# Fitting a nanobody to a Bdellovibrio DUF4286 protein

Our target was a DUF4286 domain-containing protein from Bdellovibrio. Its site spanned helices and neighbouring strands, where hydrophobic side chains lay among charged ones.

The target sequence: MVTYIVQLAVRWETYPEYVEWLKNEHIAEVLALPGFIKAELCLRKGGAMEASSKDVKIIYTLKDEDAIKTYMSEYAMQMREKGLEKFSGQFSAQREVWLETINFTSK

The starting nanobody: EVQLVESGGGLVQPGGSLTLSCAASGFTSSIFYMAWYRQAPGKKRELVAFIFDNGRPLYMDSVKGRFTISRDNAKNSVYLQMNSLRAEDTAVYYCAALANTGAGDSWGQGTLVTVSS

The two are predicted to dock like this:
Amino acid sequence: MVTYIVQLAVRWETYPEYVEWLKNEHIAEVLALPGFIKAELCLRKGGAMEASSKDVKIIYTLKDEDAIKTYMSEYAMQMREKGLEKFSGQFSAQREVWLETINFTSK
Amino acid sequence: EVQLVESGGGLVQPGGSLTLSCAASGFTSSIFYMAWYRQAPGKKRELVAFIFDNGRPLYMDSVKGRFTISRDNAKNSVYLQMNSLRAEDTAVYYCAALANTGAGDSWGQGTLVTVSS
Repeated sequence: MVTYIVQLAVRWETYPEYVEWLKNEHIAEVLALPGFIKAELCLRKGGAMEASSKDVKIIYTLKDEDAIKTYMSEYAMQMREKGLEKFSGQFSAQREVWLETINFTSK
Repeated sequence: EVQLVESGGGLVQPGGSLTLSCAASGFTSSIFYMAWYRQAPGKKRELVAFIFDNGRPLYMDSVKGRFTISRDNAKNSVYLQMNSLRAEDTAVYYCAALANTGAGDSWGQGTLVTVSS
């Protein structure tokens, strides 16, 4: 399995709308793409109200290297453009790819 | 201001070779990936190759074994070695990059590669 991580810093004023967009639209659109298995949305509880930005992290699990290759080659640009269309200048992102991920479940 | 400048395009015969270069400047953080795209006349832009900041490349199937992407992180540059060129490789080649703190890709203006006998 492959892990794709997007770490976002979102302007404080925009953060509620941004997170609602992730929950209600964007993550579902990405999960519908070939080879995406799941997403985990990591939110900070509480936080400093005076901070210029607030963090959010999305952790996507993909099937294999072909899935991440397909995403990057066919879909990633249009998915990023959707975020830029709505929120240009209001967030920044850091990204990581881990080409080998082993998952463990307690159940 | 972020700038990407491609070079190395030109006219080459089938079976020939070219090296494309792209120099990135104005980035204030490290670059997550650099990539080459191409657009042939009347066709949509397509990815050719990606290279991540750890040096790991990804290639489209049509160029595997013929093209090699590499990067020089100290110079913020990416290269595409193109071997065994074919007429269907004729296109404008674009350099793209995404900074680690960036929201979207930065693009060069393109360099023309023509493969013709």

Every structure and binding outcome here was computed by a prediction model rather than measured. Numbering runs sequentially along each chain, without an antibody scheme. A script chose the mutations and applied them to the best design so far, which I'll call the incumbent.

## 1. F32I, F52Y, R56L and T101V

In the starting binder, F32 of CDR1 lay against target R95 and E96, while F52 and R56 of CDR2 touched target V97 and L99, respectively. In CDR3, T101 paired backbones with target A93 and touched Q94. Carrying F32I, F52Y, R56L and T101V, the binder was predicted to attach far less firmly. No reliable pose emerged, and we cannot single out a cause.

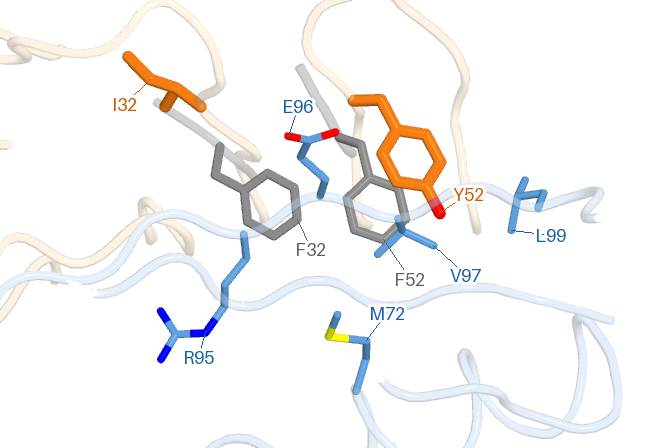
F52Y and F32I near target M72, R95, E96, V97 and L99, with old side chains gray, new ones orange and target residues blue. Dashes in these pictures mark polar contacts in a single prediction; the text counts only contacts that most of the models share.

## 2. F32R, N100W, G102D and G104L

This variant combined F32R with N100W, G102D and G104L in CDR3. Binder N100 and G102 had paired backbones with target Q94 and A93, while G104 grazed target L84. Introduced into the incumbent, the set produced a large loss in predicted binding. Its placement was uncertain; perhaps the bulkier loop disturbed that pairing.

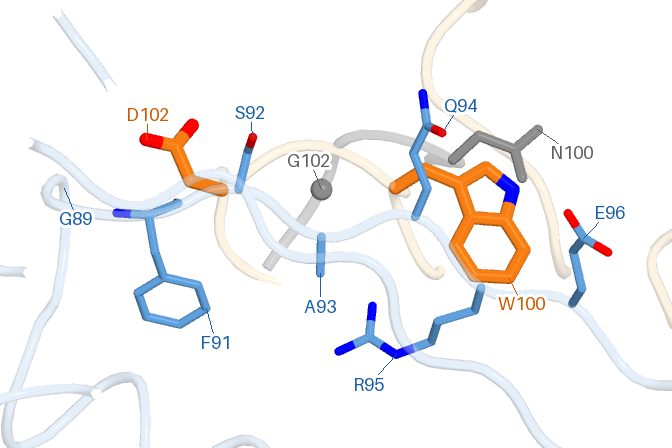
N100W and G102D, overlaid on the earlier pose beside target A93, Q94 and R95.

## 3. F32Y

Here a hydroxyl was added to the binder ring resting on target R95 and E96. F32Y seemed to diminish modelled affinity. With no dependable pose, contacts could not tell us why.

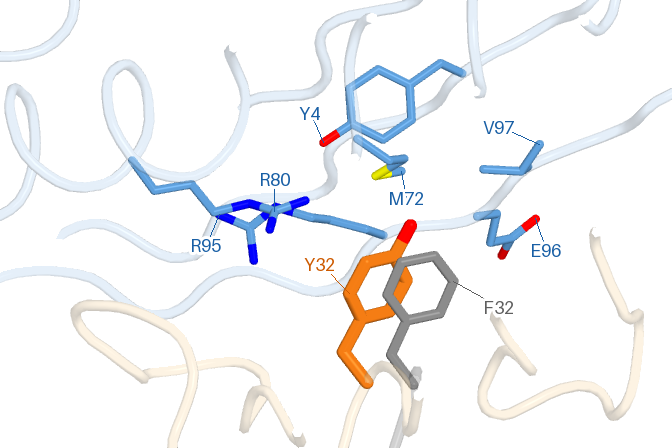
F32Y among target Y4, R95, E96 and V97.

## 4. Y59E

Y59 in CDR2 hydrogen-bonded to target K69 through its backbone. When Y59E was introduced, predicted binding improved, and this variant became the incumbent. The bond survived. Binder F32 gained contact with target Y4 and V97, and framework L47 with target M72, although CDR3 lost its backbone bond to target Q94 and its contact with F91. Plausibly, a negative charge suited a region where target K69 and binder K64 sat close together.

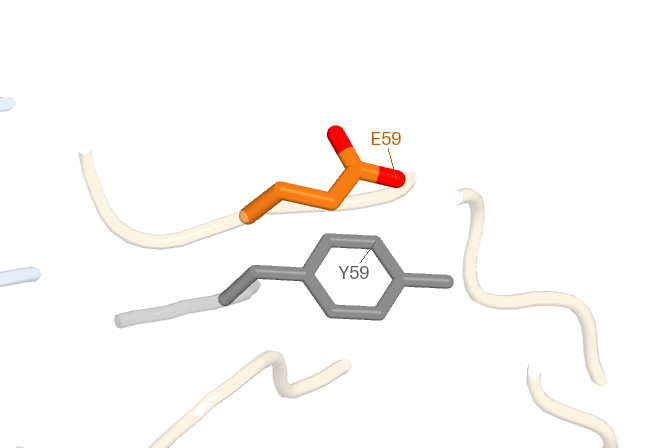
Y59E, with no target residue near enough to draw.

## 5. E59L

The new glutamate likewise held target K69 through its backbone. If you made E59L, computed binding went down. The bond remained, but the binder lost packing against target I68, M72 and M77, while its L58 gained contact with K69. The missing charge may have been what mattered.

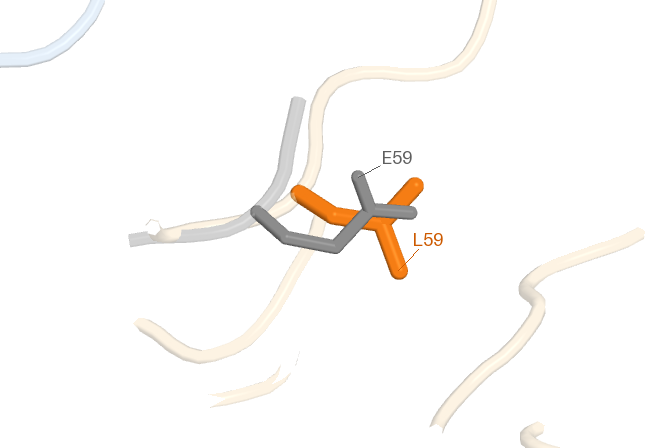
E59L, with no target residue within drawing range.

## 6. F32I, F52W, R56K and L98V

Binder F32 now touched target Y4 and R95 through V97, and F52 touched target I68, M72 and V97. R56 formed a salt bridge with target E65, and L98 in CDR3 leaned on target R80 and R95. Compared with the incumbent, F32I, F52W, R56K and L98V produced far looser predicted binding. No convincing pose remained. Each swap kept its broad chemistry, suggesting that shape counted too.

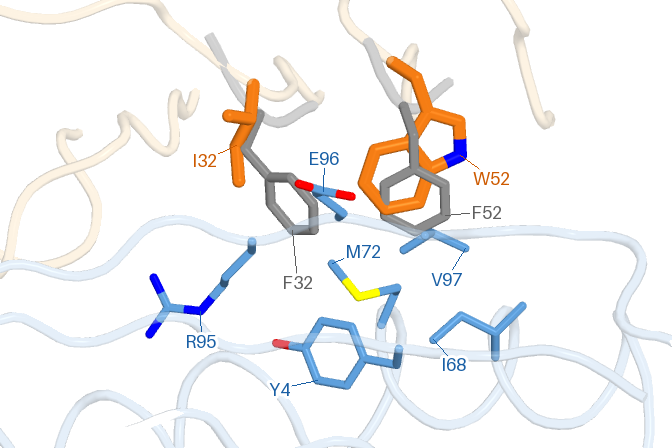
F52W and F32I beside target Y4, I68, M72, R95 and V97.

## 7. G55Y

G55 in CDR2 had no lasting contact with the target. Carrying G55Y, the binder was expected to attach about as firmly, so the incumbent stayed. Binder L58 picked up target K69, but the tyrosine found no steady partner, probably because it lay outside the interface.

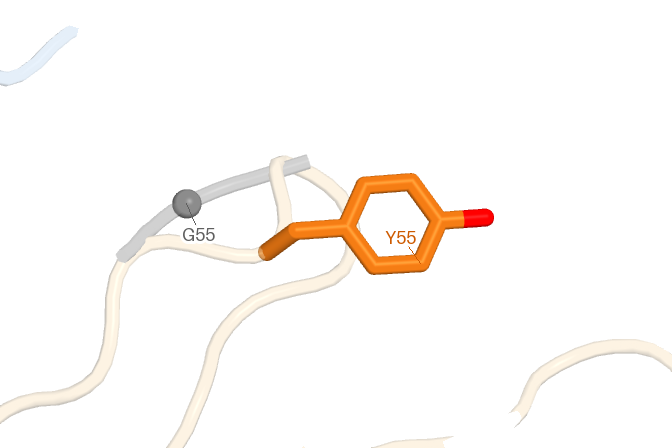
G55Y, with the old binder overlaid on the new pose and no target residue close enough to show.

## 8. F50M

The ring of F50, in CDR2, rested on target K69 and M72. Introduced into the incumbent, F50M produced a loss in modelled binding. The variant could not be placed reliably. A flexible methionine may have been a poor substitute for a broad, rigid ring.

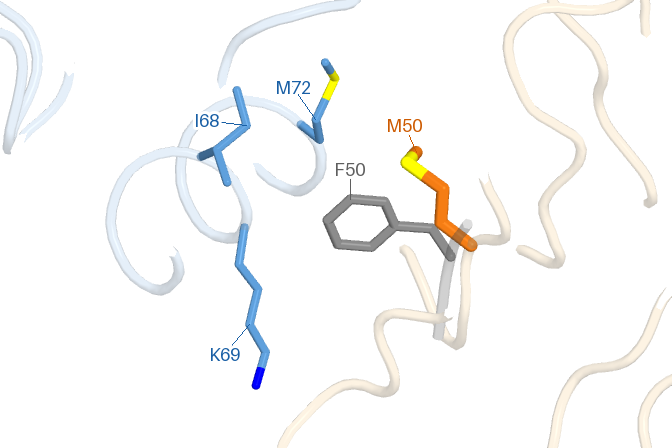
F50M beside target I68, K69 and M72.

## 9. E59W

Back at binder E59, with its backbone bond to target K69, the replacement was tryptophan. E59W seemed to diminish predicted affinity, and the pose became uncertain. Glutamate had now outperformed tyrosine, leucine and tryptophan, consistent with a preference for negative charge over hydrophobic bulk.

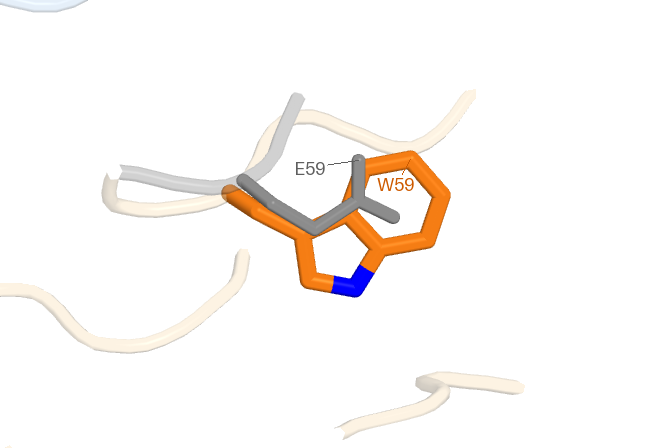
E59W, with no target residue close enough to appear.

## 10. R56L

Binder R56 both paired with target E65 and touched L99. When R56L was introduced, computed binding declined. Leucine kept the L99 contact but lost the salt bridge, and packing on target Y4, M72 and M77 also thinned. The charged tip of arginine had probably helped seat the binder.

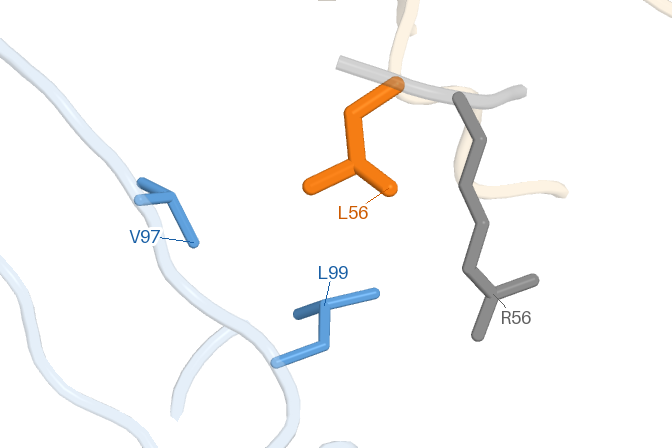
R56L near target V97 and L99, with the old binder overlaid on the new pose.

## 11. F32E

This mutation put an acid in place of the binder ring touching target Y4, R95, E96 and V97. If you made F32E, predicted binding roughly stayed put, and the incumbent was retained. Yet the pose shifted, leaving the glutamate just brushing target A93. Binder R56 lost its salt bridge, while F52 reached target Y4 and N100 paired backbones with target A93. New contacts apparently offset the old ones.

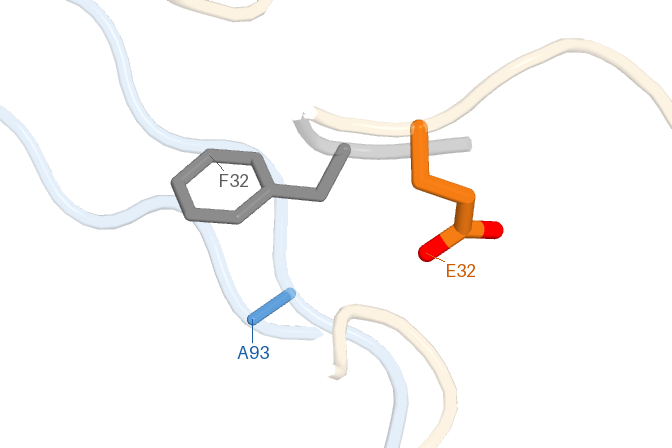
F32E near target A93, with the old binder overlaid on the new pose.

## 12. Y33M, R56L, N100D and A103P

Y33 in CDR1 touched target M72 and hydrogen-bonded to R80, and binder R56 bridged to target E65. In CDR3, N100 only skimmed target A93 through R95, and A103 skimmed target L84. Against the incumbent, Y33M, R56L, N100D and A103P produced looser modelled binding. The aspartate settled against target Q94, but the hydrogen bond and salt bridge disappeared. R56L had hurt on its own, so the others' roles remained unclear.

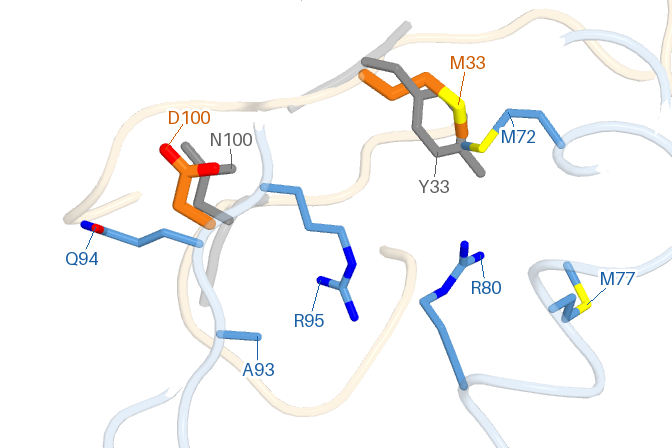
N100D and Y33M with target M72, R80, Q94 and R95.

## 13. F32H, F50Y, A103V and D105I

Binder F32 lay on the target's strands, F50 on target K69 and M72, and A103 near target L84. D105 in CDR3 touched target M77 and formed a salt bridge with R80. Carrying F32H, F50Y, A103V and D105I, the binder was predicted to attach much less firmly. There was no trustworthy pose. Isoleucine cannot form that bridge, though any of the mutations might have contributed.

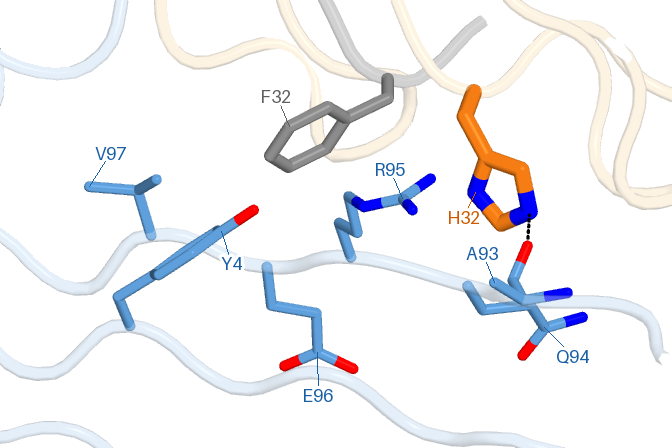
F32H beside target Y4, R95, E96 and V97.

## 14. L58Y

L58 in CDR2 rested against target L99. Introduced into the incumbent, L58Y produced a large gain in predicted binding and was carried forward with Y59E. The tyrosine lay against target E65 and K69 and hydrogen-bonded to E65, although binder L47 lost touch with target M72. The likely advantage was a ring that covered the carbon stems of charged residues while offering a polar tip.

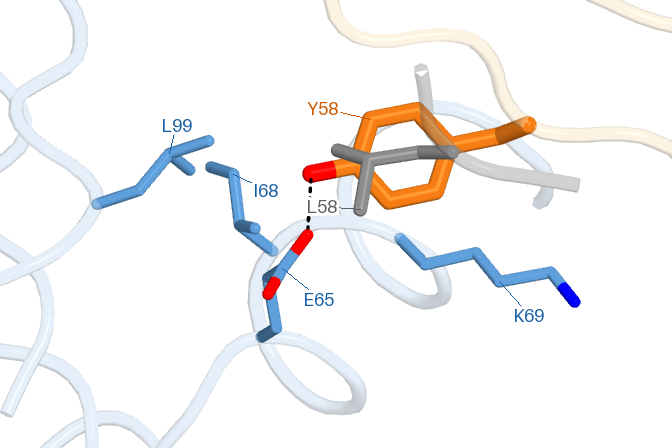
L58Y among target E65, I68, K69 and L99.

## 15. F52L, N100Q, T101G and A103E

Binder F52 touched target I68, M72 and V97. In CDR3, N100 now touched target Q94 and bonded to the backbone of R95, T101 paired with target A93, and A103 grazed target L84. Together, F52L, N100Q, T101G and A103E seemed to enhance computed affinity, giving a new incumbent.

The glutamate nestled against target L84 and S88, hydrogen-bonding to S88 and the backbone of G89. Glutamine kept the bond to R95 and added packing there, while glycine preserved the backbone pairing. Leucine retained only V97, and binder F32 lost target Y4 and E96. The CDR3 gains plausibly outweighed those losses, but none of these mutations was tested alone.

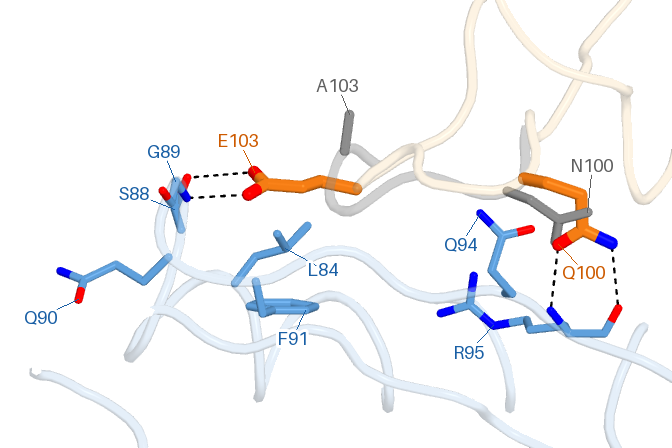
A103E and N100Q with target L84, S88, G89, Q94 and R95.

## 16. L98K

Binder L98 lay against target R80 and R95. When L98K was introduced, predicted binding declined sharply. No reliable pose was found. Leucine can pack on the hydrocarbon portions of arginines, whereas lysine probably brought a repulsive charge between them.

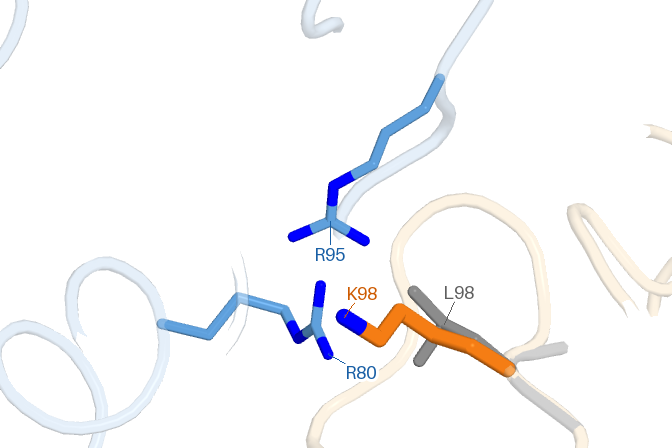
L98K, overlaid on the earlier pose beside target R80 and R95.

## 17. Q100T

Binder Q100 touched target Q94 and R95 and bonded to the latter's backbone. If you made Q100T, modelled binding went down. Threonine kept only Q94, and binder E103 lost its bond to target S88, although F32 regained target E96. Unlike asparagine or glutamine, threonine may have been too short to reach R95.

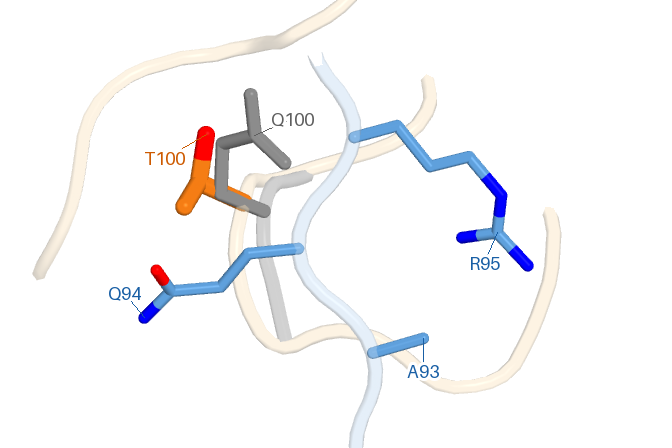
Q100T beside target A93, Q94 and R95.

## What this target wants from a binder

The best design was variant 15, carrying F52L, L58Y, Y59E, N100Q, T101G and A103E. It was predicted to bind far better than the start, with a confidently modelled interface.

Its sequence: EVQLVESGGGLVQPGGSLTLSCAASGFTSSIFYMAWYRQAPGKKRELVAFILDNGRPYEMDSVKGRFTISRDNAKNSVYLQMNSLRAEDTAVYYCAALAQGGEGDSWGQGTLVTVSS

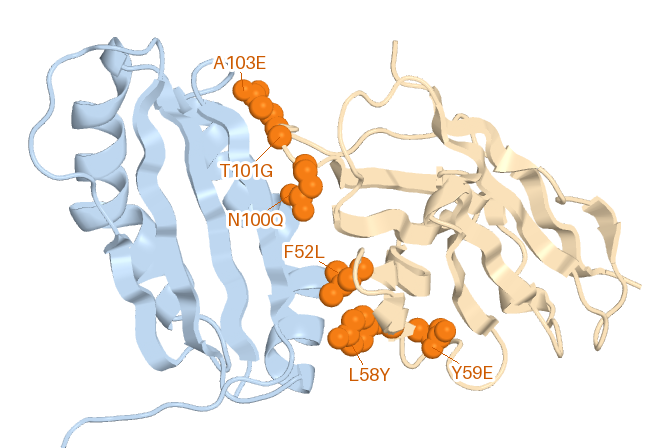
The final complex, with the target pale blue, the binder pale orange and side chains that differ from the start as orange spheres.

So what should you take away? Along the target helix bearing E65, K69 and M72, the predictions favored a binder with a ring at 50, arginine at 56, tyrosine at 58 and an acid at 59. Around target R80, they retained a hydrogen bond from binder Y33, a salt bridge from D105 and hydrophobic packing from L98. In the middle of CDR3, they favored an amide at 100, backbone pairing at 101 and, as part of a combined change, a hydrogen-bonding glutamate at 103. Binder F32 and L52 covered target V97, though glutamate at 32 was tolerated in a shifted pose.

The predictions argued against a positive charge at binder position 98, tyrosine at 32, methionine at 50, leucine at 56, hydrophobic bulk at 59 and threonine at 100. Changing several contact residues at once usually lowered predicted binding too.